# Designing a minibinder against a bacterial transglycosylase

The target was a bacterial transglycosylase, possibly a single domain of it: MLSTTAFAALALQCAASVHPDTAHEVARVESGFNPYAIAEIIPKVERKPGDKGVVSYFPKTKEAALQIVNQIESRNHRYSVGLMQITSTNFANFNTTAEKMFDPCENLKVSEQILVDCYKRGGDILRGLSCYYSGNPETGTKPESDFNNTSYIQRIGFNPPDNKKTGWFLQLKMQSERRM

The starting binder was: MTKEESKMLIKGFVSLLKKAPSVGFGKYIKELAKGYLSKENFKEFIKQASEWADKEGTPEQKEVLKEVIQ

Backbone model:
């Protein structure tokens, strides 16, 4: 587990376009700061009634993590890996691998690219975070029964009412997208 | 925070300065660094950033550093 300070230092170095408070909250929600966290996504057709669609793994070493990834890949399932939970369907677009994504800095670099793409498509940070979560700028604001009717955005802890007054938005703004 | 953690944060802020996309970004760096660093560590950040900028900094990066110092 990375300490809060160690994570902030990595985020400044490896995901400079993302405010370190934003990166911190995403990592907390996605992996609990665990660089070896794996989430296997179970296709809907393979789920039994009442089953969750995600199976979580917390191996203690990179070698054990790669063995789990190999097993998931043999089942032809999607998965998300590492500190910021990079989904396997993004590997080709961002020229990366599961092995690289277990490196905290490499994971942050790819997550930055995805967040920037999502911010551009969503038009604001909340829609950008929803897009990061699901590929959809709306899903992350909707309550989910599997999470006590909380939304992804609520779990990150953003307070959207202050969005009108720029306080939290300025704190979370990605400067590389504003050159005027 | 520990001495090791302070060093890591300072390196992080120097790295952020190196990656600044344009003049004007220094205000963002300054406010962020003031929130994360003690007064002592902020001075150390400025020292290390100045040493780097003198040796390798572009004119634009040096201008960003001036914004942080002001």
């Amino acid at each position: 587990m990375l300490s809060t300070t160690a994570f902030a230092a990595l985020a400044l170095q490896c995901a400079a376009s993302v405010h370190p408070d934003t990166a911190h909250e995403v990592a907390r929600v996605e992996s609990g700061f665990n660089p070896y966290a794996i989430a296997e996504i179970i296709p809907k057709v393979e789920r039994k009634p009442g089953d969750k669609g995600v199976v979580s793994y917390f191996p203690k070493t990179k070698e054990a993590a790669l063995q789990i990834v190999n097993q998931i890949e043999s089942r032809n399932h999607r998965y998300s890996v590492g500190l910021m939970q990079i989904t396997s369907t993004n590997f080709a677009n961002f020229n990366t691998t599961a092995e690289k994504m277990f490196d905290p800095c490499e994971n942050l670099k790819v997550s930055e690219q995805i967040l920037v793409d999502c911010y551009k498509r969503g038009g604001d940070i909340l829609r950008g975070l929803s897009c990061y979560y699901s590929g959809n700028p709306e899903t992350g604001t909707k309550p989910e029964s599997d999470f006590n009717n909380t939304s992804y955005i609520q779990r990150i802890g953003f307070n959207p009412p202050d969005n009108k007054k720029t306080g939290w938005f300025l704190q979370l703004k990605m400067q590389s997208e504003r050159r005027m | 925070m520990t001495k090791e953690e302070s060093k890591m944060l300072i390196k992080g802020f120097v790295s952020l300065l190196k990656k600044a996309p344009s003049v004007g970004f220094g205000k963002y760096i300054k406010e962020l660094a003031k929130g994360y660093l003690s007064k002592e560590n902020f001075k150390e950040f400025i020292k290390q950033a100045s040493e780097w900028a003198d040796k390798e900094g572009t004119p634009e990066q040096k201008e960003v550093l001036k914004e942080v110092i002001q």

Every structure and binding effect described here was predicted by computation, not measured.

## Helix 2 near the target's His19

The first design carried p.Tyr28Thr, and its predicted binding was weaker than that of the starting binder, its parent. In helix 2, Tyr28 had rested against the target's His19, whereas threonine only grazed the target's Phe169. The binder shifted, its Leu16 leaving the target's Ala16 and its Leu32 leaving His19. The long aromatic side chain probably helped to seat both helices.

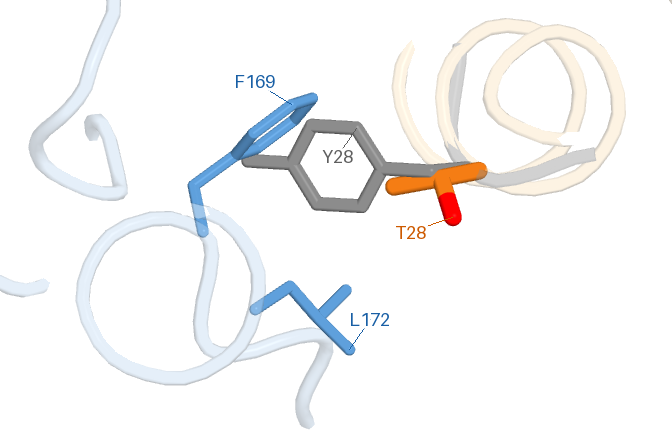
Position 28 in p.Tyr28Thr near target Phe169 and Leu172, with the old binder laid onto the new pose (old side chain gray, new one orange, target residues blue). These views use one predicted model apiece and draw its polar contacts as dashes; a bond that most other predictions lack is treated as absent in the text.

## Helix 1 and the binder's N-terminus

With p.Glu5Lys, predicted binding became much weaker. Glu5 of helix 1 had lain against the target's Thr5, but the lysine variant could not be placed reliably on the target. Thr5 lies near the start of a target helix, where negative charge is generally favorable, so the charge reversal may have been the problem.

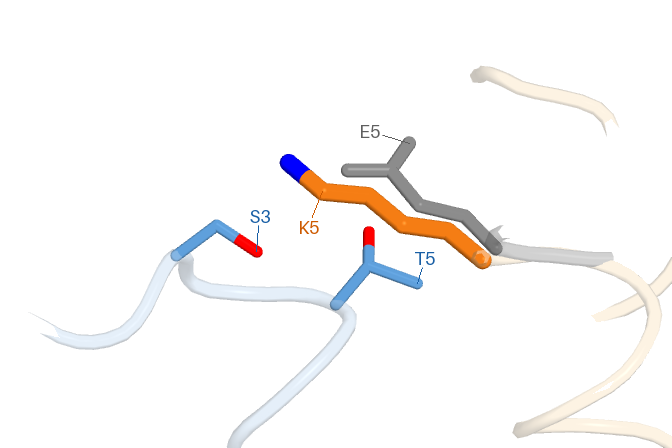
The p.Glu5Lys variant laid onto the parent's pose, beside target Ser3 and Thr5.

Combining p.Glu5Trp and p.Leu16Ile also weakened predicted binding greatly. These helix 1 positions had met the target's Thr5 and Ala16, respectively, and no dependable binding mode remained. Tryptophan removed the acid again, while isoleucine brought a branch close to the backbone. Either could have spoiled the fit.

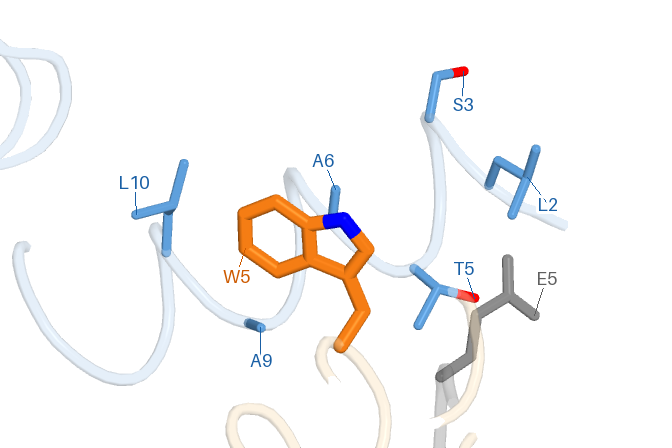
The site of p.Glu5Trp, with target residues including Ser3, Thr5, Ala6 and Ala9.

The pair p.Phe13Lys and p.Tyr36Met gave far weaker predicted binding, with no trustworthy placement. Phe13 in helix 1 had covered the target's Leu12. Tyr36 in helix 2 had touched the target's Ala8 and Pro20 and hydrogen-bonded to its Asp21. Lysine would put charge against a greasy surface, and methionine has no hydroxyl to offer Asp21, but their effects could not be separated.

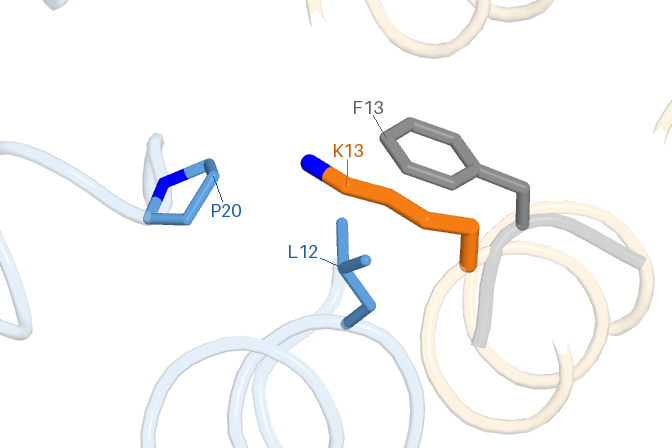
Position 13 in p.Phe13Lys near target Leu12 and Pro20, with the variant laid onto the parent's pose.

Next came p.Met1Pro, which strengthened predicted binding and became the new parent. Met1, just ahead of helix 1, had only brushed the target's Thr5, while proline settled against it. A compact, rigid ring plausibly held this contact better than a flexible chain end.

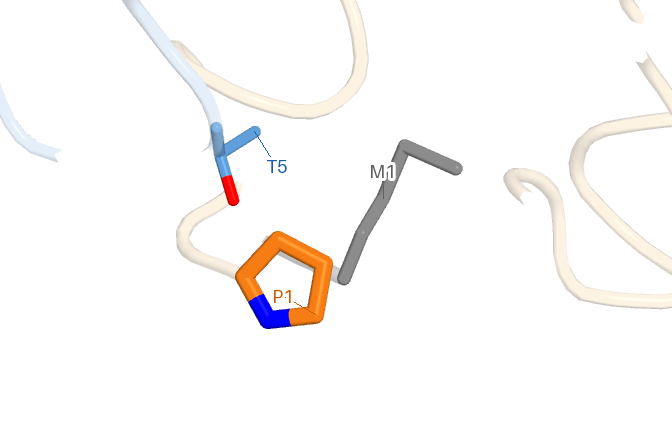
The p.Met1Pro mutation beside target Thr5.

Adding p.Gly12Val and p.Leu16Ala to that parent left predicted binding much weaker and the binder's position uncertain. In helix 1, Gly12 had skimmed the target's Ala9, Leu12 and Gln13, and Leu16 had contacted its Ala16 and Phe169. Valine may have crowded a close approach between helices, alanine may have left a hydrophobic gap, or both.

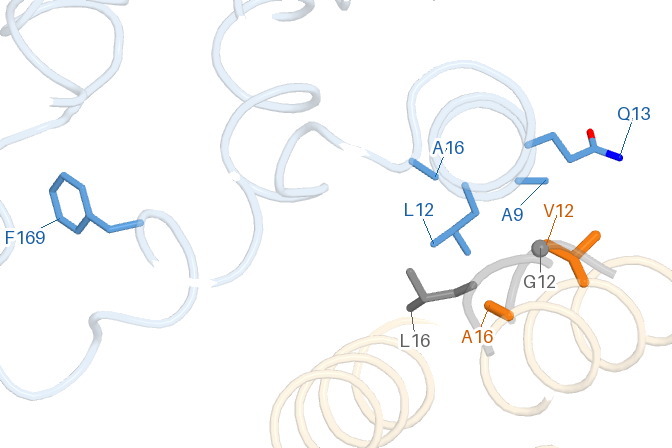
The sites of p.Gly12Val and p.Leu16Ala, with target Ala9, Leu12, Gln13, Ala16 and Phe169.

## The loop near the target's Leu172 and the flanking helices

For p.Phe25His with p.Tyr36Ile, predicted binding was far weaker. Phe25, in the loop between helices 1 and 2, had leaned on the target's Leu172, and Tyr36 had engaged its Ala8, Pro20 and Asp21. The variant found no reliable orientation. Histidine is a more polar partner for leucine, and isoleucine cannot donate the bond to Asp21, so both were possible causes.

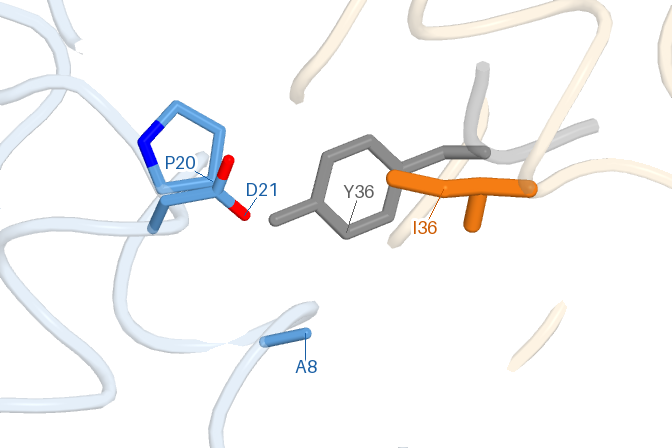
The p.Tyr36Ile mutation with target Ala8, Pro20 and Asp21.

A design with p.Met8Phe and p.Pro21Phe likewise had much weaker predicted binding and no credible docked arrangement. Met8 in helix 1 had sat against the target's Ala9, and Pro21 in the loop against its Leu172. A stiff ring might not fit where methionine could bend, and losing proline might have loosened the loop.

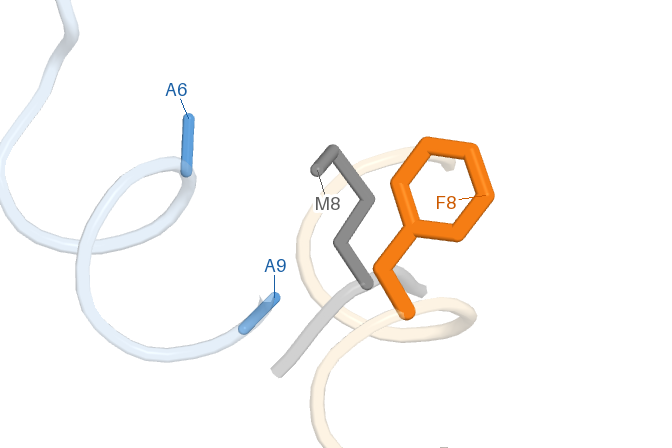
The p.Met8Phe mutation near target Ala6 and Ala9.

On its own, p.Phe25Asp weakened predicted binding. Aspartate gave up the contact with the target's Leu172 and found no lasting replacement, as might be expected of a charge beside leucine. The binder moved: its Glu5 reached the target's Ala6 and its Tyr28 hydrogen-bonded to His19, but its Lys19 lost a hydrogen bond to the backbone of the target's Gln13.

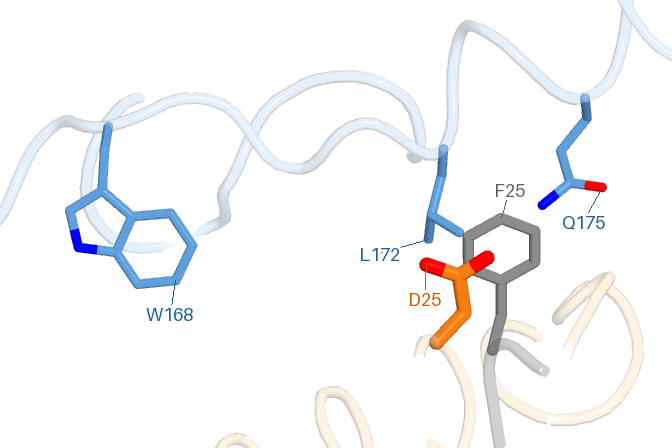
The p.Phe25Asp mutation with target Trp168, Leu172 and Gln175.

When p.Phe13Thr accompanied p.Phe25Leu, predicted binding was again weaker. Leucine preserved the loop's contact with the target's Leu172, but threonine scarcely reached the Leu12 that Phe13 had covered. That made position 13 the likelier cause, although it was not changed alone.

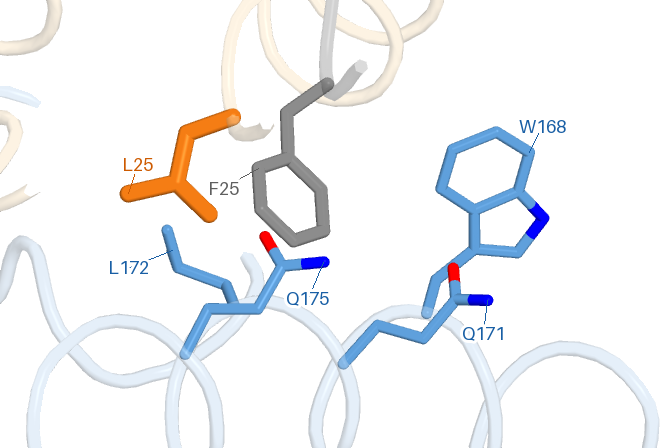
The p.Phe25Leu mutation among target Trp168, Gln171, Leu172 and Gln175.

Together, p.Leu16Tyr and p.Phe25Ile made predicted binding far weaker. Isoleucine still met the target's Leu172. Tyrosine kept the target's Ala16 but traded Phe169 for Leu12 and Pro20. The binder's Lys19 gained contact with Ala16, while its Tyr36 lost Pro20. The larger ring may have intruded on space that helix 2 needed, though the contacts did not fully explain so large a drop.

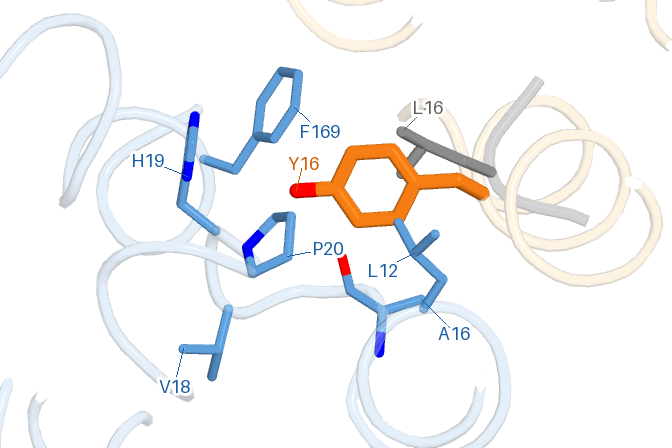
The p.Leu16Tyr mutation with target residues including Leu12, Ala16, Pro20 and Phe169.

Pairing p.Phe25His with p.Tyr36Asp produced weaker predicted binding. Neither new residue held on to the target, so the contacts with Leu172, Ala8, Pro20 and Asp21 at these positions were gone, although the binder's Ser15 gained one with Gln13. Aspartate is short and could repel Asp21. The contacts did not reveal why this design suffered less than the one pairing His25 with Ile36.

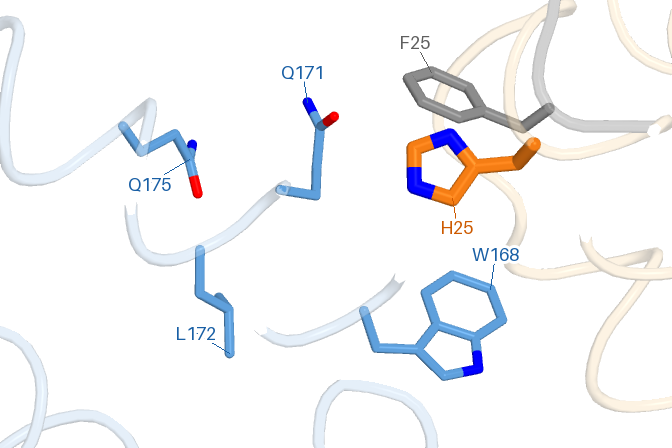
The p.Phe25His mutation near target Trp168, Gln171, Leu172 and Gln175.

## The loop and the target's C-terminal region

The loop mutations p.Ser22Arg and p.Gly24Ala yielded stronger predicted binding, and both were carried into the new parent. Neither position had a persistent target contact before or after, so direct contacts did not explain the gain. Alanine might have restricted the loop's flexibility, but its effect was not isolated from arginine's.

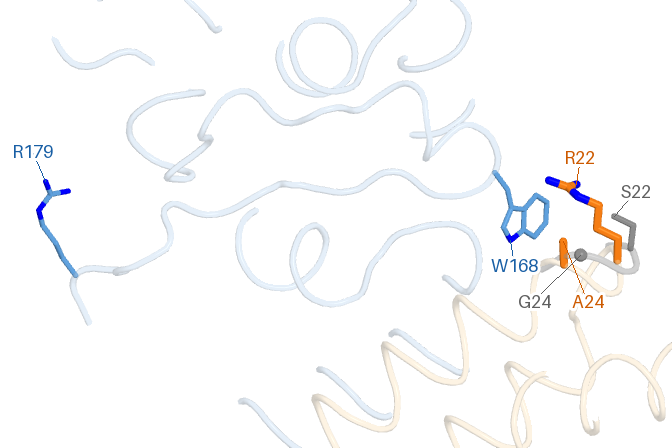
The p.Ser22Arg and p.Gly24Ala mutations, with target Trp168 and Arg179.

On that background, p.Phe25Thr with p.Ile29Met made predicted binding stronger still, and this design took over as parent. Phe25 had by then lost steady contact with the target, whereas threonine lay against its Arg178. Position 29 in helix 2 made no regular target contact as either residue. The binder shifted, bringing its Pro1 back against the target's Thr5 and its Tyr28 against Gln175. A small, uncharged residue may have suited the altered loop, but Met29 could also have helped from within the binder.

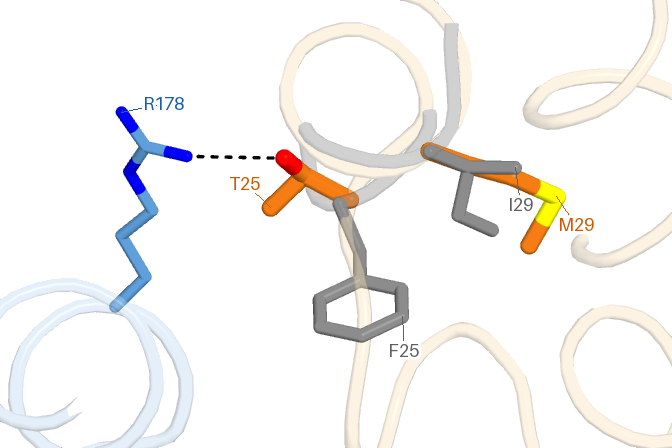
The p.Phe25Thr and p.Ile29Met mutations with target Arg178, the old binder laid onto the new pose.

With p.Arg22Tyr and p.Thr25Gln, predicted binding was weaker than the parent's. Tyrosine made only glancing contact with the target's Met180, where arginine had made no steady contact. Glutamine lost threonine's contact with Arg178, and the binder's Tyr28 came away from Gln175. The longer, more flexible side chain at position 25 may have unsettled this edge, although Tyr22 could have shared the responsibility.

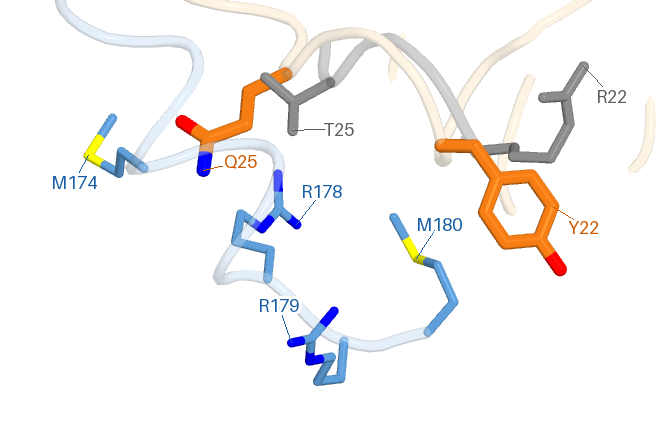
The p.Thr25Gln and p.Arg22Tyr mutations with target Met174, Arg178, Arg179 and Met180.

## The interface as a whole

The best design combined p.Met1Pro, p.Ser22Arg, p.Gly24Ala, p.Phe25Thr and p.Ile29Met. Its predicted binding was far stronger than the starting binder's, and its interface was modelled with confidence.

Its sequence was: PTKEESKMLIKGFVSLLKKAPRVATGKYMKELAKGYLSKENFKEFIKQASEWADKEGTPEQKEVLKEVIQ

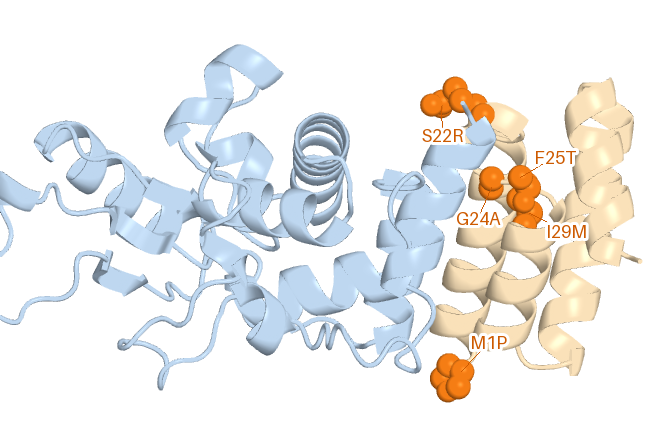
The whole final complex, with the target pale blue, the binder pale orange and side chains that differ from the start as orange spheres.

Along helix 1, the predictions favored a mostly hydrophobic face with polar ends. The binder's Met8, Leu9 and Phe13 covered the target's patch of Thr5, Ala6, Ala8, Ala9 and Leu12. At one end, rigid Pro1 and acidic Glu5 met Thr5, with Glu5 also hydrogen-bonding to the target's Ser3. At the other, Ser15 touched the target's Gln13 and Lys19 bonded to its backbone.

On helix 2, the models favored tyrosines that provided both a ring and a hydrogen bond: Tyr28 against the target's His19 and Gln175, and Tyr36 against its Ala8, Pro20 and Asp21. Hydrophobic Leu32 lay between them, on His19 and Pro20. The preferred loop, with Arg22 and Ala24, placed a small Thr25 against the target's Arg178 and bonded to Gln175 through the backbone of Val23.

The clearest changes to avoid, each tested alone, were lysine at binder position 5, threonine at 28 and aspartate at 25. The predictions also disfavored designs that enlarged Met8 or Gly12, or replaced Phe13, Leu16, Pro21 or Tyr36, although that evidence came only from paired mutations.